# Substitutions in a nanobody against a peptidase S24/S26 domain

The starting design was a 120-residue nanobody modelled against a peptidase S24/S26A/S26B/S26C domain-containing protein from Pseudomonadota.

Target: MSGGGCSELEPYALQVKGDSMSPEFWDGCIIIIDPGAQAVNGAYVVIDYDGDTIFRQFIVEGERRYLKALNEEYPVTELTGSFNVRGIVVQRAGRRRSQHKHCV

Starting nanobody: QVQLQESGGGLVQPGGSLRLSCAASGSDFSFDIMGWYRQDPGKGRELVALIDSGGNTYYAGSVKGRFTISRDNAKNTVYLEMSSLKPEDTAVYYCNAAIFHASFGSTSFWGQGTQVTVSS

The predicted pose of the binder on its target:
């Protein structure tokens, strides 16, 4: 078993940055990533695409693939070039604050 | 250079208690997250409990209400108090500590594991 890096099979924790996956995955919450799982339609993924690493919902429609933010303020992106799924979210750690529909 | 040293494992009867400790050495900084995972032979590691630097905790459903995680940030040490232990808690328990990075990355370190066996 090795530690660190994105090539290992062991689950690991990451901290969500920003509000693109609000309200379900608020800014600062901890998510547990399974790097060995394959992304399927609807999975929440940490993904390298177009020079960035981002957190989105992976959507499959026929032969086409999309990245969707749960925050509707963000655009849907079609995956048309090379991408690398680092892993899928299997758990969210920590409690929501006092309200589950707001990022506070 | 960073080393995680687990202690406190052992053989215990069902219903018993154990306290695991994990001390991190070789680092001058606090970790953003510390926690415990466990692994049965032939299976992947599963998360048991996490605690962040501010004391916020998460527990797997199978251990909630029976296990308590805590940390001492000044000592870079994480603890797992296990009570009401069941045979299904038998596993190697691994300590993990990590530092979060801005681009959805982390640097994490693992201990060598400590065996917990719950058997009558």
């Amino acid at each position: 078993m090795s530690g660190g890096g994105c090539s290992e099979l062991e689950p690991y924790a990451l901290q969500v940055k920003g509000d693109s996956m609000s309200p379900e995955f608020w800014d600062g919450c901890i998510i547990i990533i399974d790097p060995g799982a394959q992304a399927v339609n609807g999975a929440y993924v940490v993904i390298d695409y177009d020079g960035d690493t981002i957190f989105r919902q992976f959507i499959v429609e026929g032969e086409r693939r999309y990245l969707k933010a749960l925050n509707e303020e963000y655009p849907v992106t079609e995956l048309t070039g090379s991408f690398n799924v680092r892993g899928i979210v299997v758990q969210r750690a920590g409690r929501r604050r006092s309200q589950h529909k707001h990022c506070v | 250079q960073v080393q995680l040293q687990e202690s406190g494992g052992g053989l215990v009867q069902p219903g018993g208690s154990l306290r695991l400790s994990c001390a991190a050495s070789g680092s001058d900084f606090s970790f953003d997250i510390m926690g415990w995972y466990r692994q049965d032979p032939g299976k992947g590691r599963e998360l048991v409990a996490l605690i962040d630097s501010g004391g916020n905790t998460y527990y797997a459903g199978s251990v909630k209400g029976r296990f308590t995680i805590s940390r001492d940030n000044a000592k870079n040490t994480v603890y797992l108090e296990m009570s009401s232990l069941k045979p299904e808690d038998t596993a190697v328990y691994y300590c993990n500590a990590a530092i979060f990075h801005a681009s959805f990355g982390s640097t994490s370190f693992w201990g060598q594991g400590t065996q917990v066996t719950v058997s009558s």

Numbering is sequential along each chain, rather than following an antibody scheme. The nanobody's CDR3 lay along the target's strands through Phe100, Phe104 and Ser106, while Tyr58 in CDR2 met target Gln91 and Ala93. From the framework, Tyr37, Arg45 and Leu47 touched target Pro11, Glu10 and Ile32, respectively.

All structures and binding effects here are computed and would need experimental testing. Each candidate was built on and compared with the baseline, the best design up to that point.

## Phe100His

Phe100 in CDR3 rested against target Ala13, Leu14, Gln15 and Ile30. With histidine, predicted affinity fell, and the candidate could not be placed reliably. A smaller, more polar ring probably suited this largely nonpolar patch less well.

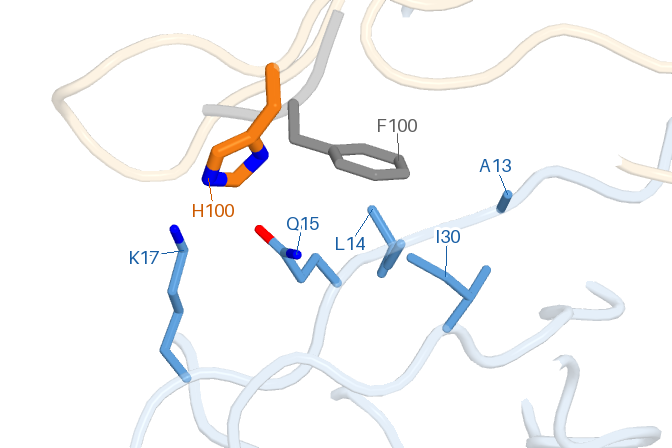
Phe100His overlaid on the baseline pose near target Ala13, Leu14, Gln15 and Ile30, with the old side chain gray, the new one orange and target residues blue. In every panel, a dashed line is a polar contact in that particular model; the text counts only contacts that most of the models share.

## Ile33Pro

Ile33 in CDR1 grazed target Ala13 and Ile30. Proline was predicted to be harmful and left the binding position uncertain. Its rigid backbone and missing amide hydrogen may have disturbed the end of the loop.

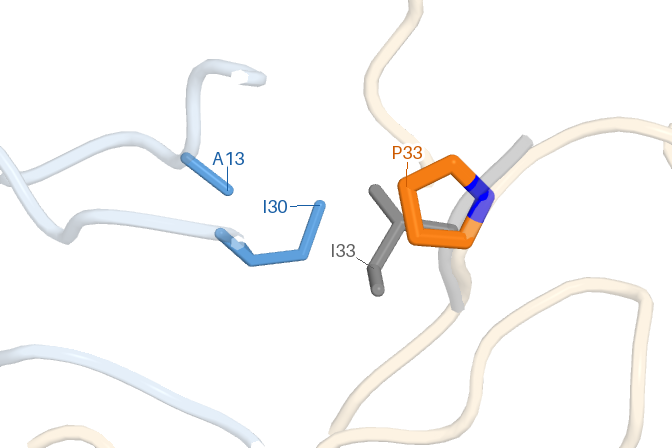
Ile33Pro overlaid on the baseline pose near target Ala13 and Ile30.

## Phe31Ile and Ser106Asn

Phe31 in CDR1 had no consistent target contact, while Ser106 in CDR3 hydrogen-bonded to the backbone of target Ala13. Computed binding went down for the pair. No dependable complex emerged, and neither substitution could be singled out.

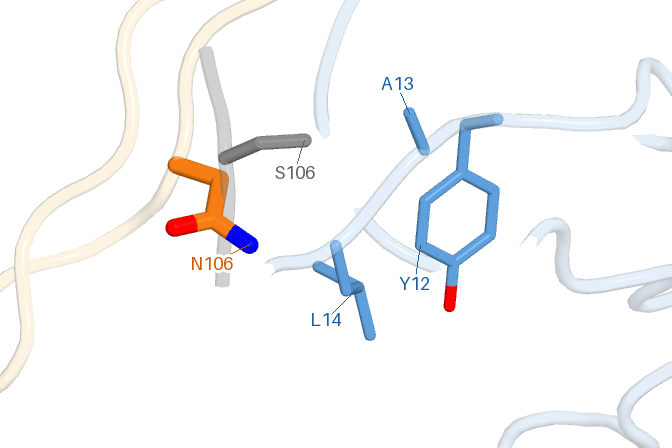
Ser106Asn overlaid on the baseline pose near target Tyr12, Ala13 and Leu14.

## Gly54Arg

Gly54 in CDR2 made no lasting contact with the target. Predicted affinity rose with arginine, and this candidate became the baseline. Arg54 had no regular partner either, but the pose shifted and the nanobody's Phe104 gained contact with target Ile54. The benefit may have been indirect.

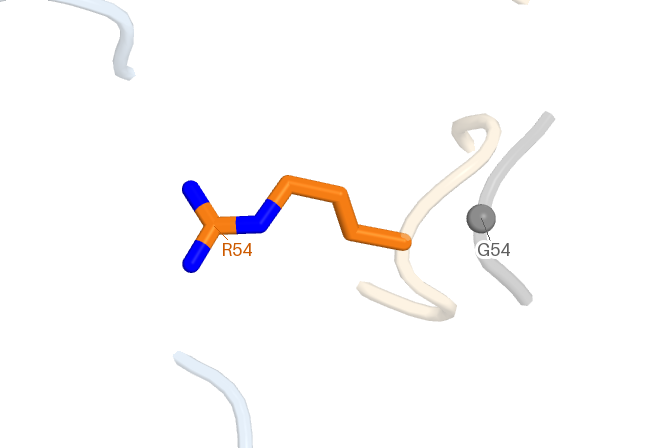
Gly54Arg, with no target residue close enough to draw.

## Arg54Tyr

This candidate replaced the newly introduced Arg54, which lacked a stable target partner. Predicted affinity decreased. Tyrosine found no partner either, the pose moved, and the nanobody's Ile33 lost contact with target Ala13. Bulk alone seemed insufficient here, though the contacts did not explain the preference for arginine.

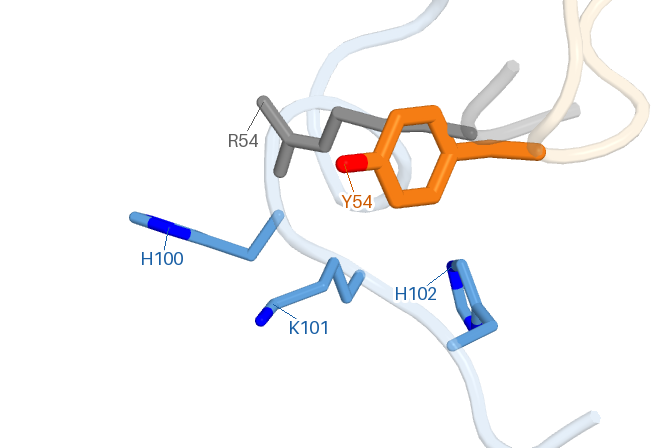
Arg54Tyr near target His100, Lys101 and His102.

## Phe100Asn

Phe100 still covered target Ala13, Leu14, Gln15 and Ile30. Exchanging it for asparagine lowered computed binding. Asn100 hydrogen-bonded to the Gln15 backbone, and the nanobody shifted: its Asp32 gained a salt bridge to target Lys17, its Tyr37 traded target Glu10 and Pro11 for Tyr12, and its Tyr58 left target Ile32. The new interactions apparently could not make up for the lost ring.

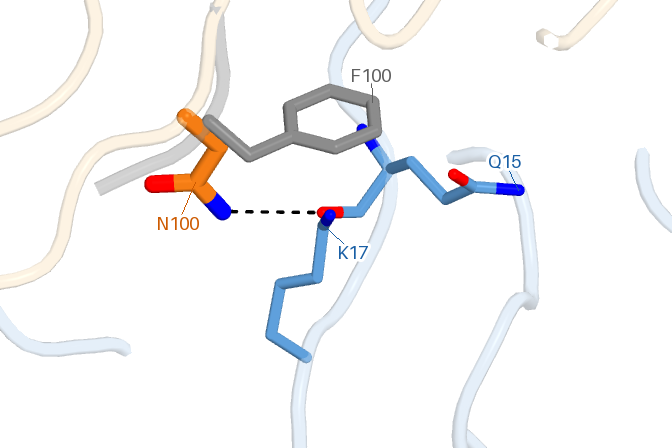
Phe100Asn near target Gln15 and Lys17, with the old binder overlaid on the new pose.

## Phe100Leu and Ser103His

Two CDR3 residues changed together: Phe100, on its patch around target Leu14, and Ser103, which brushed target Thr53 and Arg86. Predicted affinity fell sharply, with no trustworthy placement. Leucine may have lacked the flat surface needed, but the histidine could also have been responsible.

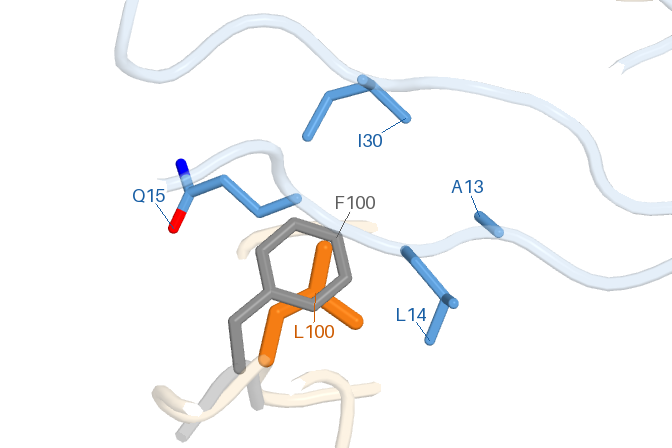
Phe100Leu near target Ala13, Leu14, Gln15 and Ile30.

## Leu50Tyr

Leu50 in CDR2 made only light contact with target Ala13 and Ile32. Tyrosine was predicted to be very harmful, and the complex became uncertain. The space beside these strands may have been too tight for an aromatic ring.

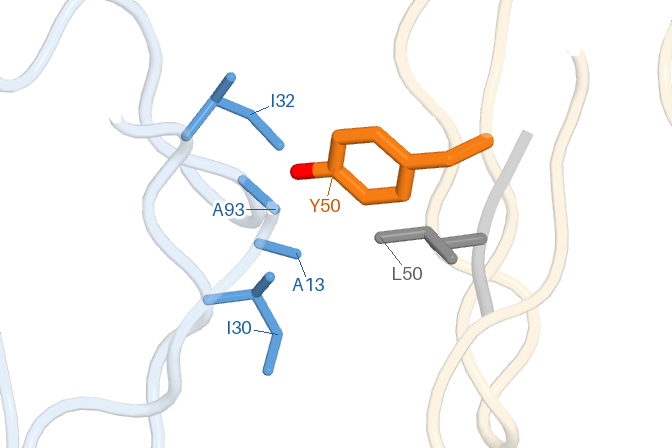
Leu50Tyr near target Ala13, Ile30, Ile32 and Ala93.

## Phe100Tyr

This substitution added a hydroxyl to the ring lying against target Ala13, Leu14, Gln15 and Ile30. Computed binding went down steeply, and no convincing pose was found. The hydroxyl may have been crowded or buried without a partner. Together with the earlier substitutions, this suggested a need for a fully nonpolar ring.

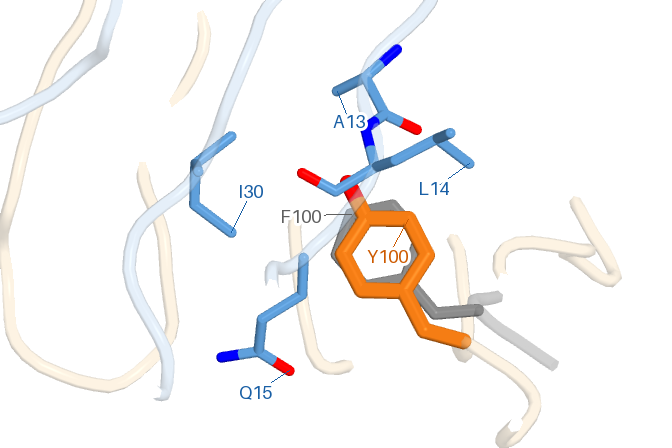
Phe100Tyr near target Ala13, Leu14, Gln15 and Ile30.

## Phe104Leu

Phe104 in CDR3 contacted target Leu14, Val46, Thr53, Ile54 and Phe55. Leucine was predicted to be harmless but offered no clear gain, so phenylalanine stayed. In a shifted pose, Leu104 kept Thr53, Ile54 and Phe55, suggesting that a smaller hydrophobic group could cover enough of this surface.

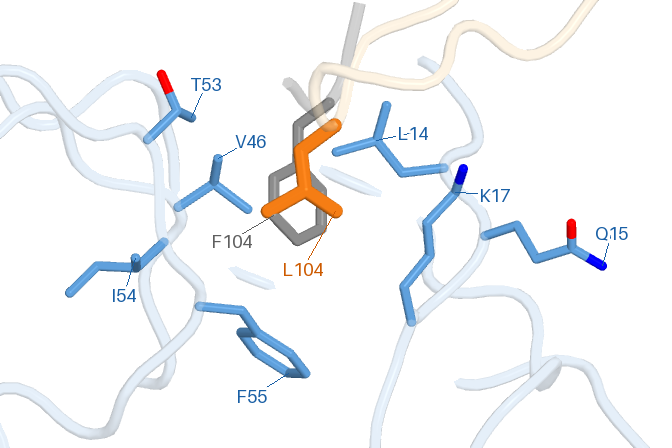
Phe104Leu near target Leu14, Val46, Thr53, Ile54 and Phe55.

## Ser106Arg

In the current baseline, Ser106 in CDR3 no longer held a consistent target contact. Arginine increased predicted affinity and was carried forward. It lay against target Tyr12 and Leu14 and hydrogen-bonded to the Ala13 backbone. Its long side chain probably helped by providing both nonpolar surface and hydrogen-bond donors.

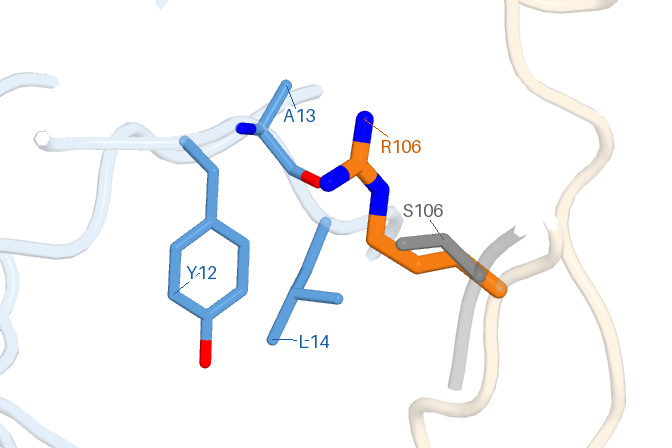
Ser106Arg near target Tyr12, Ala13 and Leu14.

## Thr57Asn

Thr57 in CDR2 skimmed target Ala93 and Gly94. Predicted affinity was essentially unchanged with asparagine, and the baseline stood. Asn57 made the same faint contacts, consistent with one small polar residue standing in for another.

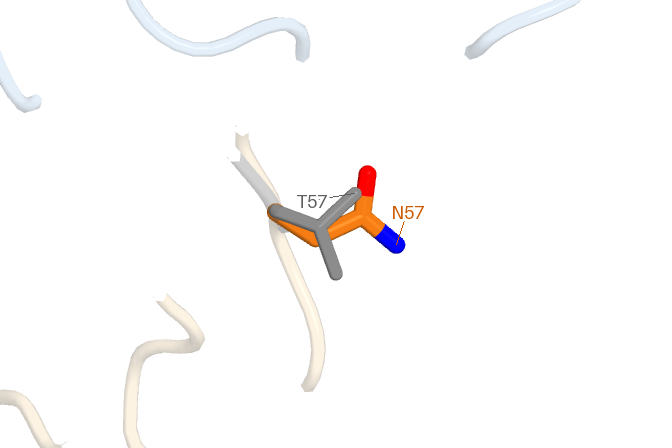
Thr57Asn, with no target residue close enough to draw.

## Arg106Asn

Arg106 touched target Tyr12 and Leu14 and bonded to the Ala13 backbone. Shortening it to asparagine was predicted to be harmful. The hydrogen bond survived, but the Tyr12 and Leu14 contacts disappeared, although the nanobody's Leu47 gained target Ile32. Arginine's advantage therefore seemed to lie in its reach across the strand.

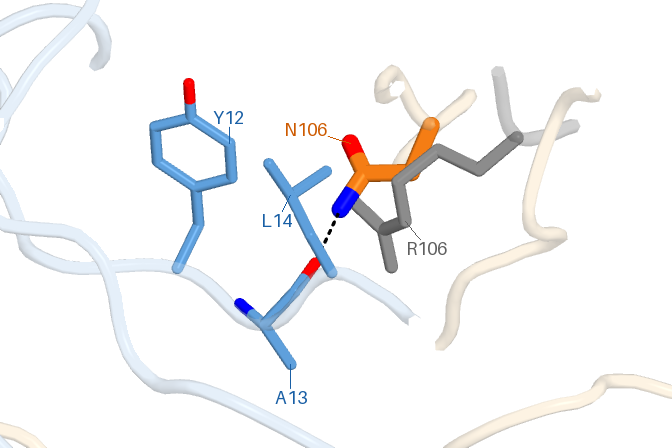
Arg106Asn near target Tyr12, Ala13 and Leu14.

## Asn56Tyr

Asn56 in CDR2 leaned against target Arg95. Computed binding went up with tyrosine, giving a new baseline. Tyr56 kept Arg95 and also reached target Trp26, neighbours that both generally suit an aromatic ring. The nanobody's Asp52 also met target Ile30, and its Arg54 hydrogen-bonded to the backbone of target Gly28, so some of the gain may have come from the rest of the loop.

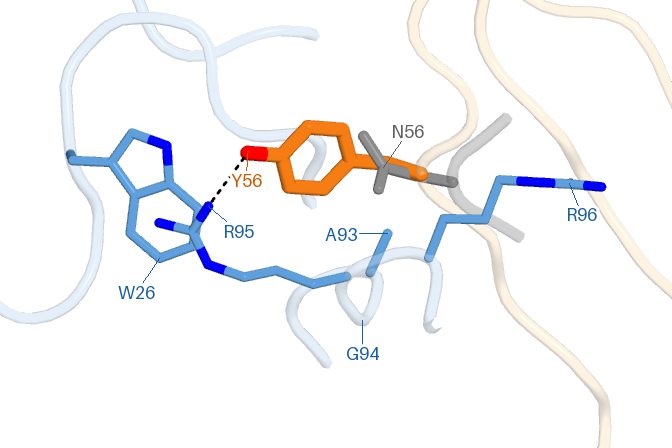
Asn56Tyr near target Trp26, Ala93, Gly94, Arg95 and Arg96.

## Arg54Thr and Tyr58Lys

In CDR2, Arg54 now bonded to the backbone of target Gly28, and Tyr58 rested on target Ile32 and Gln91. Replacing both caused a large decrease in predicted affinity and left no credible pose. Losing the hydrogen bond, the ring or both could have accounted for it.

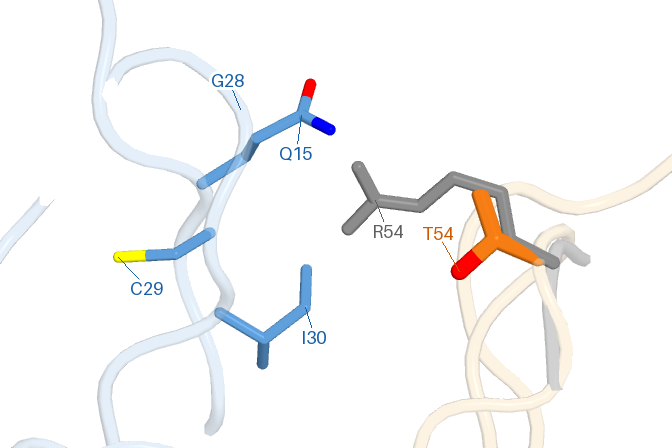
Arg54Thr overlaid on the baseline pose near target Gln15, Gly28, Cys29 and Ile30.

## Thr57Glu and Ser103Lys

Thr57 in CDR2 now shared a backbone hydrogen bond with target Gly94, while Ser103 in CDR3 only grazed target Thr53 and Arg86. The pair was predicted to be helpful, and both were kept. Glu57 preserved the backbone bond and lay against target Arg96, forming a salt bridge. The nanobody's Tyr56 gained target Ala93 and Gly94, and its framework Ile69 made a backbone hydrogen bond to Arg96.

Lys103 only brushed target Gly51, Asp52, Thr53 and Arg86. Charge pairing with Arg96 was a plausible contributor, but neither substitution was tested alone.

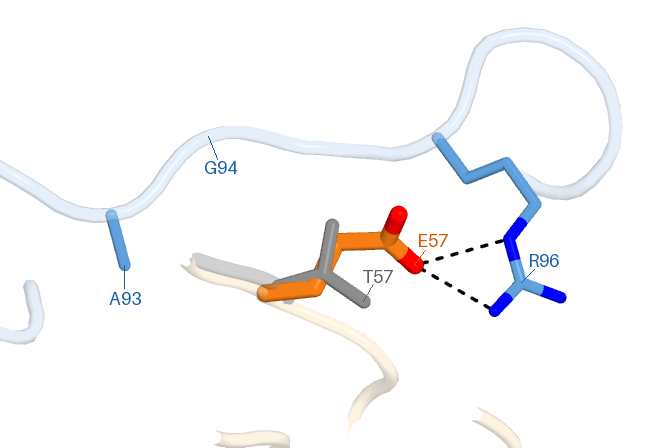
Thr57Glu near target Ala93, Gly94 and Arg96.

## The final design

The best design carried Gly54Arg, Asn56Tyr, Thr57Glu, Ser103Lys and Ser106Arg. Its predicted affinity was far higher than at the start, and its interface was modelled with confidence.

Final nanobody: QVQLQESGGGLVQPGGSLRLSCAASGSDFSFDIMGWYRQDPGKGRELVALIDSRGYEYYAGSVKGRFTISRDNAKNTVYLEMSSLKPEDTAVYYCNAAIFHAKFGRTSFWGQGTQVTVSS

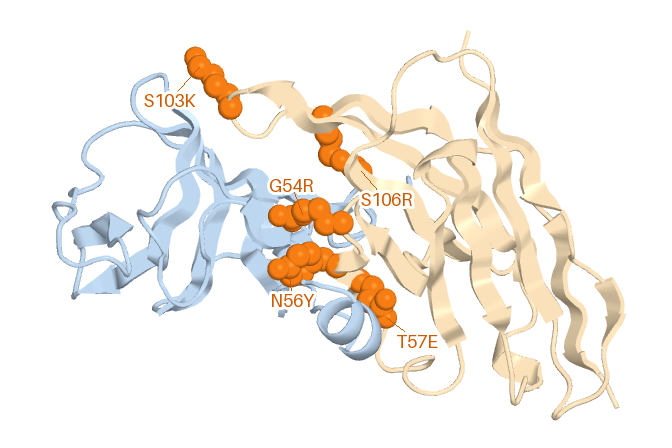
The final complex, with the target pale blue, the nanobody pale orange and the substituted side chains as orange spheres.

## What the predictions favored for this target

Along the target strand from Tyr12 to Gln15, the predictions favored phenylalanine at nanobody position 100 and arginine at 106, where length seemed to matter beyond the hydrogen bond. Position 104 accepted either phenylalanine or leucine against target Thr53, Ile54 and Phe55.

In CDR2, they favored arginine at 54 near target Gly28 and tyrosine at 56 against target Trp26 and Arg95. Glutamate at 57 complemented target Arg96, though its benefit was seen only alongside Lys103. Tyr58 remained against target Ile32 and Gln91.

The substitutions to avoid were histidine, asparagine or tyrosine at 100, proline at 33, tyrosine at 50 or 54, asparagine in place of Arg106, and the three unfavorable pairs. Even the lightly contacting Ile33 and Leu50 appeared sensitive to changes in shape.